A glutamate on a short helix stands out at this site, beside a sheet of strands bearing serines, valines and isoleucines, with acidic loops nearby. It belongs to the target, a phage gp6-like head-tail connector protein from the Rhizobium/Agrobacterium group. Every structure and outcome here comes from computation, and none has been measured.

Target sequence: MLVPKRIVAPAASILTLSEIKEHLRIEEDDDAENDLLQALIAVAETYLDGYSGVLGRCMITQTWRYSLYGWPSCRLDLPFPDVSSVIVRYRDDDDVEQILPESQYQVLEGACGSFVRWFDSFSGPSLYDRGDAVQVDMVCGYGDTAAEVPANIIHAAKLMIGAWYENRENIVISNLISQLPISVSAQALLATVRRVGV

Starting nanobody: QVQLVESGGALVQPGGSLRLSCAASGFRFSLSFLRWYRQAPGKEREWVAGMLIALDLTSYEDSVKGRFTISRDDARNTVYLQMNSLKPEDTAVYYCNVRRRPEYWGQGTQVTVSS

In silico complex, binder last:
Amino acid sequence: MLVPKRIVAPAASILTLSEIKEHLRIEEDDDAENDLLQALIAVAETYLDGYSGVLGRCMITQTWRYSLYGWPSCRLDLPFPDVSSVIVRYRDDDDVEQILPESQYQVLEGACGSFVRWFDSFSGPSLYDRGDAVQVDMVCGYGDTAAEVPANIIHAAKLMIGAWYENRENIVISNLISQLPISVSAQALLATVRRVGV
Amino acid sequence: QVQLVESGGALVQPGGSLRLSCAASGFRFSLSFLRWYRQAPGKEREWVAGMLIALDLTSYEDSVKGRFTISRDDARNTVYLQMNSLKPEDTAVYYCNVRRRPEYWGQGTQVTVSS
């Protein structure tokens, strides 16, 4: 199995400058720190969202590609919960791309995430010998806008940005997310939405 | 409000052609996987074709491959199903579908292939 790759990014951010200025009690027309605030929003999104995020799920609608060496012997477990749609592509014996009809499988929700169930009539087509012979594109996320993201995720993001903003002189700007402080309150909010087993 | 509106269903002779339309609103069309289903009298609803809009990827049920073509008009937020070489077994109500959690369906449009 290959590491999932994001193919289509979210079209919107989980927070606007106006929303974070309101949270931080910064005047709307005070633009002195807009670049910093945008960077902090981006850091919060990187920390929470997608395959590398701590939630183990996607926030705003986005598309990820999961590549496999061959057909799984059983169901195919997906790296995310709440996958709304899946398209399955494969390389046949002649290395020609084929698209598996959606009638051959269904996407279901399991205890640890979404999975692809093959119908009993399914017989995995022969595959070309390559590391990405099967490619699965997944549409993931709560919805198209921040309004559809659970409020506890949004509030946790505001708490994290607030803590980082209050300590902004001590933050190394090019730093890894794992070095940023995360409050106990933010961790508690996130625990309610994390993917089971992450 | 998610809304899907199908149109274009008609009575046609075998071997004829027909183009169905599905106008979409209430969600971001460009990020969607839009599908056509059909339901013949006395049968369960079956998947016909689908399109992942962002990647321009199309998929077809084996019984319609080469005869049916799914396409889109992004300016009108509309998906089409061009049906060629129609057969009596293609007679059904055709539905447009999107899965946004929950799943949404259009009202359906009747296609009848009869000599």

Residues are numbered sequentially along each chain, without an antibody numbering scheme. Each step edits the nanobody and is compared with the parent, the best design up to that point.

## Step 1: position 35

Is p.Arg35Tyr harmful or helpful to the complex?

Prediction: Very harmful. In CDR1, Arg35 hydrogen-bonds to target Ser85 and lies against target Glu102, forming a salt bridge. With tyrosine, no reliable binding arrangement emerges. A rigid, neutral ring probably cannot replace a flexible, positive side chain that reaches both partners.

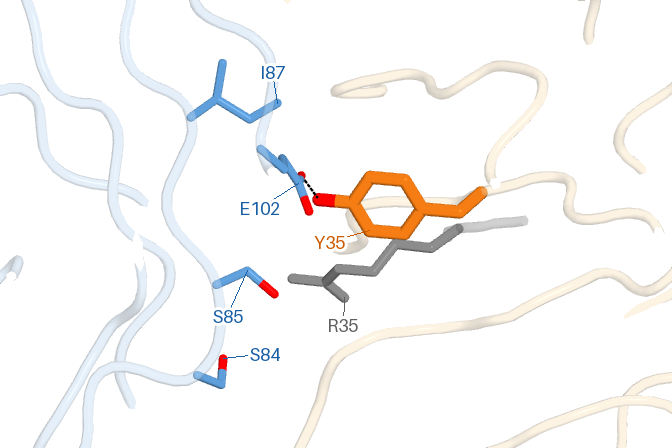
The p.Arg35Tyr edit near target Ser85 and Glu102, with the old side chain gray, the new one orange and target residues blue. These views use one predicted model apiece and draw its polar contacts as dashes; only those that persist from model to model count as bonds in the text.

## Step 2: position 99

Does p.Arg99Ile favour or disfavour binding?

Prediction: It strongly disfavours binding. The binder's Arg99, in CDR3, also forms a salt bridge with target Glu102. Isoleucine is short and uncharged, and the variant cannot be placed convincingly. The glutamate seems to need this positive partner even with Arg35 present.

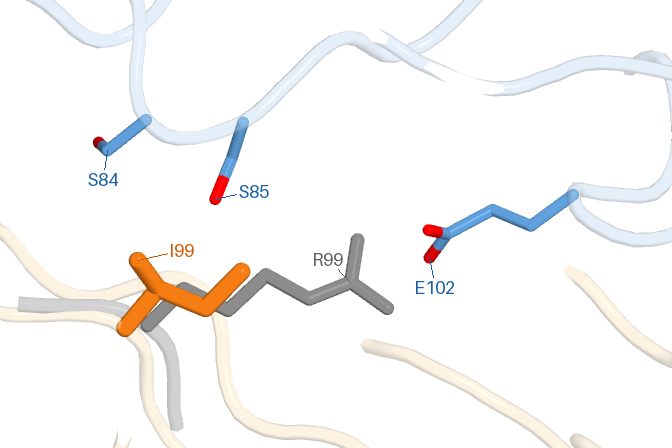
The p.Arg99Ile edit with target Ser84, Ser85 and Glu102.

## Step 3: position 57

Should I prioritize p.Leu57Trp when choosing binders to make?

Prediction: No; binding falls sharply. Leu57 in CDR2 rests on target Ile87 and Arg89, on the strands. Tryptophan is also hydrophobic, yet gives no dependable complex, perhaps because its double ring needs more room than this spot offers.

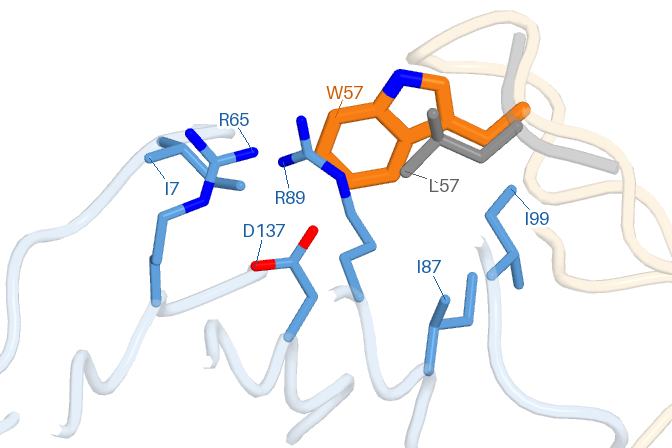
The p.Leu57Trp edit with target residues including Ile87 and Arg89.

## Step 4: position 59

With p.Ser59Arg, does binding drop?

Prediction: Yes, steeply. Ser59 in CDR2 hydrogen-bonds to the backbone of target Leu100. Arginine leaves the binder's placement uncertain. A serine that reaches the target's main chain sits close to the surface, so a long side chain plausibly crowds it.

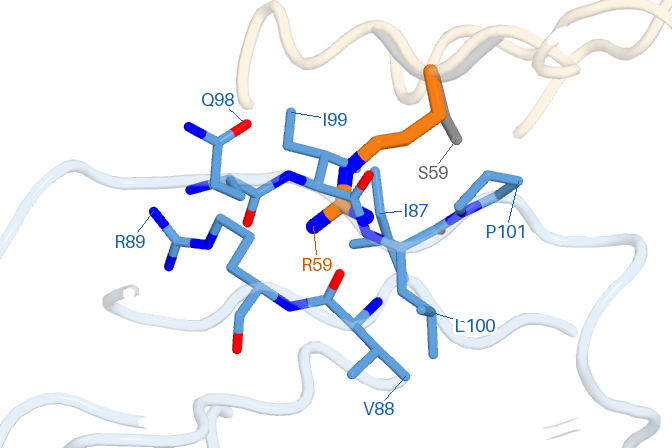
The p.Ser59Arg variant laid onto the parent's pose, near target Ile99, Leu100 and Pro101.

## Step 5: position 58

Is p.Thr58Lys harmful or helpful to the complex?

Prediction: Helpful, and the variant becomes the parent. Threonine and lysine alike only graze target Ile99 from this CDR2 position. Neighbouring Ser59 loses its hydrogen bond to the target Leu100 backbone and now rests on target Ile99. The contacts do not explain the gain, though added positive charge may suit an acidic target.

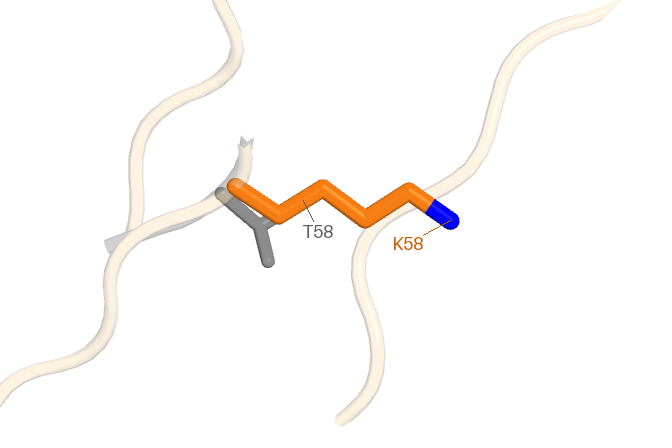
The p.Thr58Lys edit, with no target residue close enough to be drawn.

## Step 6: position 52

Does p.Leu52Gly favour or disfavour binding?

Prediction: It disfavours binding. Leu52 in CDR2 brushes target Thr63, Ile87, Asp137 and Val139, whereas glycine makes no lasting contact. Binder Leu31 also leaves target Thr61, and framework Trp47 loses its hydrogen bond to target Glu102, although binder Arg101 gains one to the target Asp82 backbone. The leucine may fill space and steady the loop.

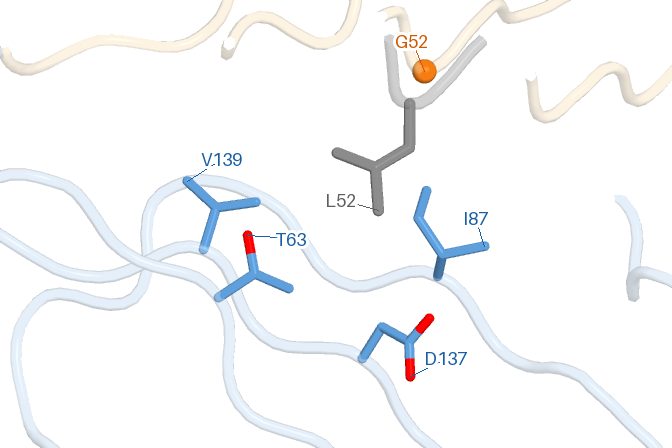
The p.Leu52Gly edit with target Thr63, Ile87, Asp137 and Val139.

## Step 7: position 59

Should I prioritize p.Ser59Asp?

Prediction: No; binding falls a long way. The parent's Ser59 lies against target Ile99, and aspartate yields no trustworthy complex. Since both charges fare badly here, the position probably needs something small and neutral beside that hydrophobic residue.

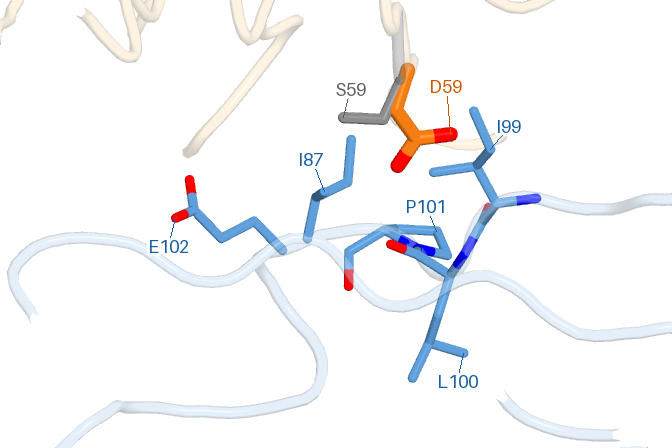
The p.Ser59Asp variant laid onto the parent's pose, near target Ile99, Leu100 and Glu102.

## Step 8: position 35

With p.Arg35Lys, does binding drop?

Prediction: Yes, by a wide margin. Lysine keeps the packing and salt bridge with target Glu102, but loses the hydrogen bond to target Ser85. Binder Arg99 also loses its bridge to Glu102. Charge alone appears insufficient: arginine's broad guanidinium group can donate hydrogen bonds in several directions and may organize this whole cluster.

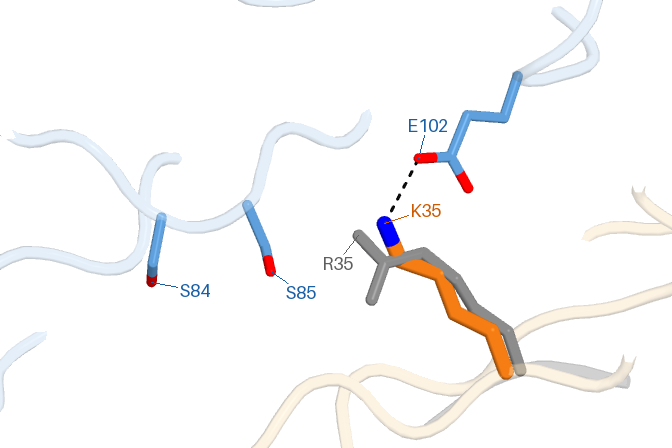
The p.Arg35Lys edit with target Ser84, Ser85 and Glu102.

## Step 9: position 27

Is p.Phe27Ser harmful or helpful to the complex?

Prediction: Severely harmful. Phe27 in CDR1 only skims target Asp144, yet with serine no credible complex forms in the model. So slight a contact cannot explain this. An aromatic residue here often supports CDR1 from within, so the loop's shape may be what suffers.

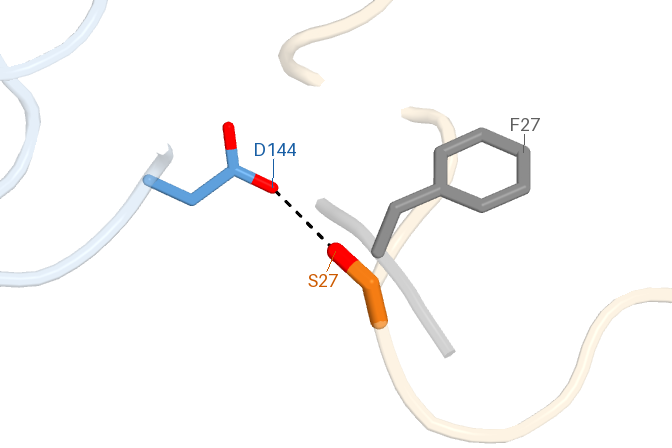
The p.Phe27Ser edit with target Asp144.

## Step 10: position 55

Does p.Leu55Val favour or disfavour binding?

Prediction: It does neither, and the parent stays. Leu55 in CDR2 covers target Ile7 and Val8, while the shorter valine reaches only Ile7. Binder Ser59 trades its contact with target Ile99 for the earlier hydrogen bond to the target Leu100 backbone. A smaller aliphatic side chain seems adequate on this hydrophobic patch.

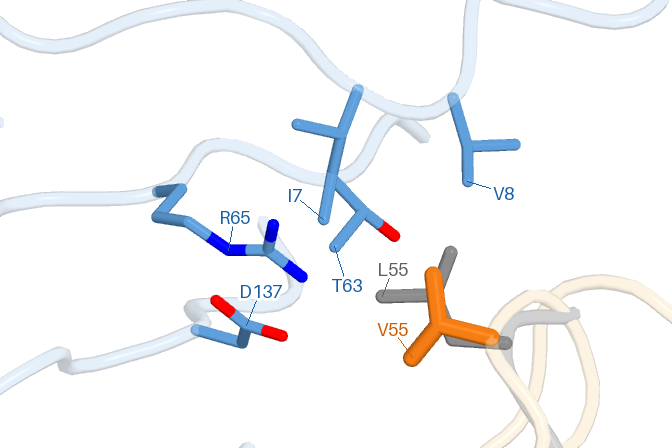
The p.Leu55Val edit with target residues including Ile7 and Val8.

## Step 11: position 35

Should I prioritize p.Arg35Tyr now that the parent carries Lys58?

Prediction: No; binding again falls sharply. Arg35 still links target Ser85 and Glu102 in the parent, and tyrosine again leaves the complex unresolved. Positive charge added in CDR2 evidently cannot stand in for this arginine.

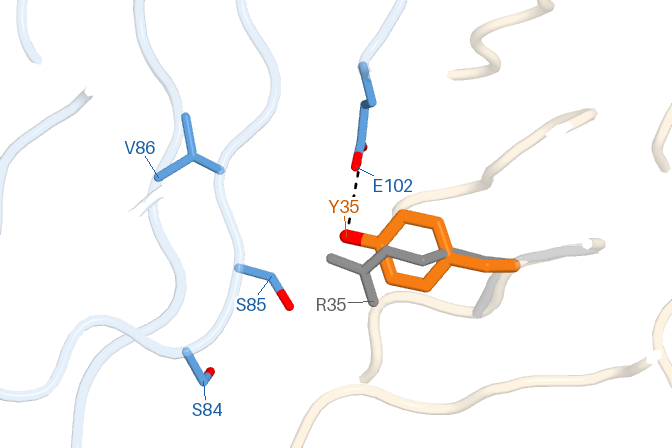
The p.Arg35Tyr edit with target Ser85, Val86 and Glu102.

## Step 12: position 54

With p.Ala54Asp, does binding drop?

Prediction: Yes, heavily. Ala54 in CDR2 sits on target Val8, but aspartate finds no steady partner and the binder shifts. Binder Arg28 leaves target Asp144 and hydrogen-bonds to the target Ala9 backbone. Binder Leu31 moves from target Thr61 to Val8, and binder Phe33 meets target Ile99. Burying a carboxylate against valine is costly, which may drive the shift.

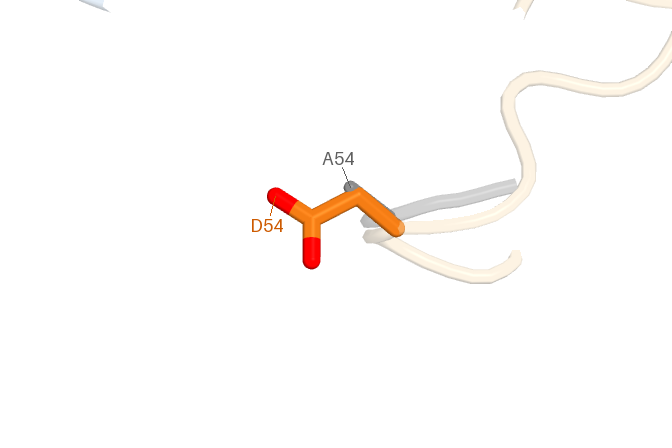
The p.Ala54Asp edit, with the old binder laid onto the new pose and no target residue close enough to be drawn.

## Step 13: positions 27 and 31

Is p.Phe27Thr/p.Leu31Tyr harmful or helpful to the complex?

Prediction: Very harmful. In CDR1, Thr27 grazes target Asp144 as phenylalanine does, while position 31 moves from target Thr61 to Val8. Binder Arg28 loses its hold on target Ala11 and Asp144. In exchange, binder Phe33 touches target Glu102 and binder Arg101 hydrogen-bonds to the target Asp82 backbone. Step 9 casts suspicion on removing Phe27, but these edits cannot be separated.

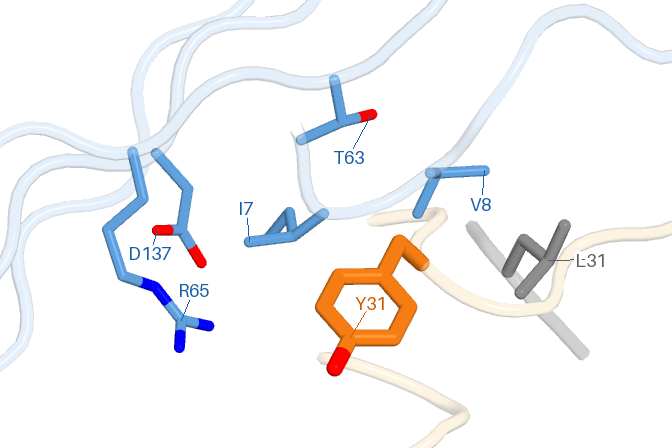
The p.Leu31Tyr edit, with the old binder laid onto the new pose, near target Ile7, Val8 and Thr63.

## Step 14: position 31

Does p.Leu31Arg favour or disfavour binding?

Prediction: It favours binding, and is carried forward. Leucine rests on target Thr61. Arginine instead lies along target Val8 and Ala11 and hydrogen-bonds to the target Ala9 backbone. It likely suits this loop because its long stem can cover small hydrophobic residues while its tip reaches a backbone carbonyl.

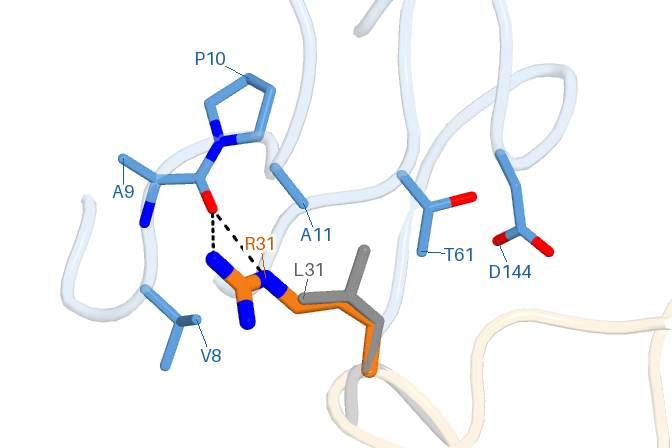
The p.Leu31Arg edit with target Val8, Ala9, Ala11 and Thr61.

## Step 15: positions 28 and 100

Should I prioritize p.Arg28Asp/p.Arg100Lys?

Prediction: Yes; binding rises, and both edits join the parent. In CDR1, Asp28 gives up arginine's contact with target Ala11 but still packs against target Asp144 and hydrogen-bonds to it through the binder's backbone, which needs no particular side chain. In CDR3, Lys100 preserves the salt bridge to Asp144. Binder Leu55 gains contact with target Asp137. These modest changes do not clearly explain the gain, and neither edit can be credited alone.

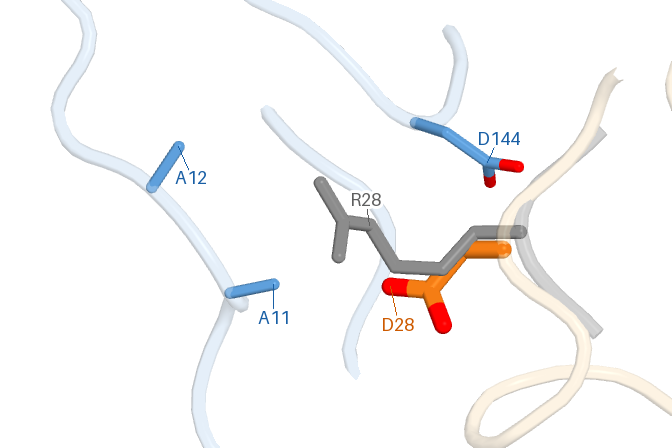
The p.Arg28Asp edit with target Ala11, Ala12 and Asp144.

## Step 16: position 103

With p.Glu103Asp, does binding drop?

Prediction: No, it holds steady, and the parent stays. Neither acid at this CDR3 position touches the target consistently, so shortening the side chain while keeping its charge probably disturbs little.

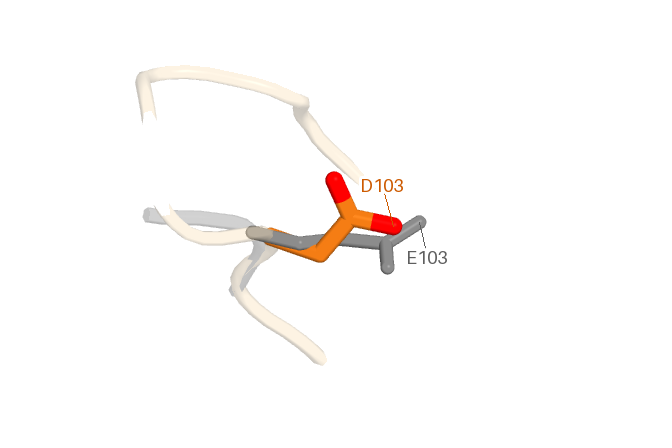
The p.Glu103Asp edit, with no target residue close enough to be drawn.

## Step 17: position 55

Is p.Leu55Phe harmful or helpful to the complex?

Prediction: Strongly harmful. Leu55 fits against target Ile7, Val8 and Asp137, while phenylalanine gives no reliable placement. As valine is tolerated, the likely problem is the ring's bulk or flat shape.

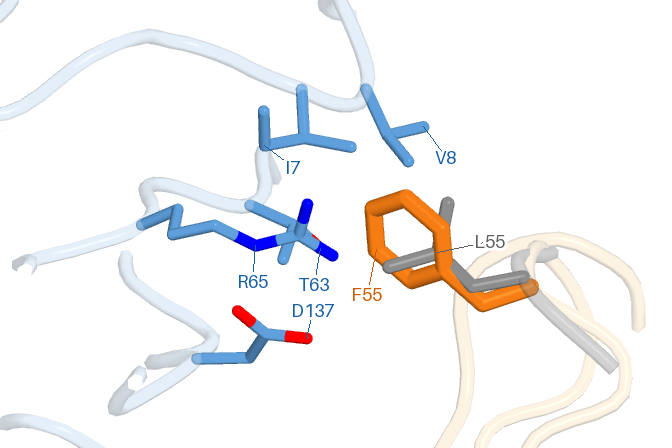
The p.Leu55Phe edit with target Ile7, Val8 and Asp137.

## Step 18: position 33

Does p.Phe33Tyr favour or disfavour binding?

Prediction: It does neither, and the parent stays. In CDR1, both rings pack against target Ser85 and Ile87. Tyrosine adds contact and a hydrogen bond with target Glu102, and binder Leu52 settles onto Ile87. However, binder Leu55 leaves target Asp137, binder Ser59 leaves target Ile99, and binder Arg101 loses a hydrogen bond to the target Gly141 backbone. Gains and losses appear to cancel.

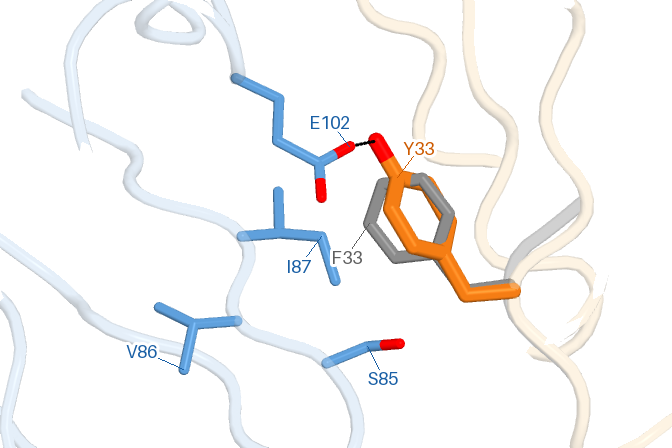
The p.Phe33Tyr edit with target Ser85, Ile87 and Glu102.

## The resulting design

The best design is that of step 15, carrying p.Arg28Asp/p.Leu31Arg/p.Thr58Lys/p.Arg100Lys. It is predicted to bind far better than the starting nanobody, with a confidently modelled interface.

Final sequence: QVQLVESGGALVQPGGSLRLSCAASGFDFSRSFLRWYRQAPGKEREWVAGMLIALDLKSYEDSVKGRFTISRDDARNTVYLQMNSLKPEDTAVYYCNVRKRPEYWGQGTQVTVSS

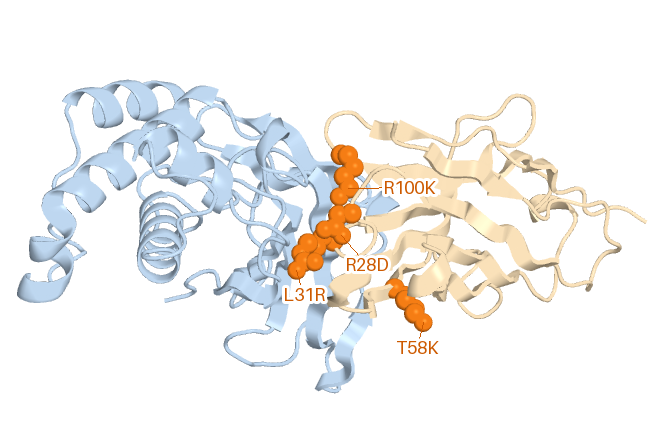
The whole final complex, with the target pale blue, the binder pale orange and side chains that differ from the start as orange spheres.

## What does this target want from a binder?

The predictions favour arginines at binder positions 35 and 99 around target Glu102, with even lysine falling short at 35. Framework Trp47 and Glu61, never edited here, engage the same helix. Positive residues at binder positions 100 and 101 pair with target Asp144 and Asp82. The models also favour arginine at 31, against the target's Val8 to Ala11 stretch, and lysine at 58, for less clear reasons. Asp28 and Lys100 are supported only as a pair.

Along the strands, the predictions favour a close fit: phenylalanine or tyrosine at binder position 33, leucine at 52 and 57, alanine at 54, leucine or valine at 55, and serine at 59. They argue against aromatic bulk at 55 or 57, aspartate at 54, either charge at 59, and stripping down Phe27 or Leu52, however lightly those two touch the target.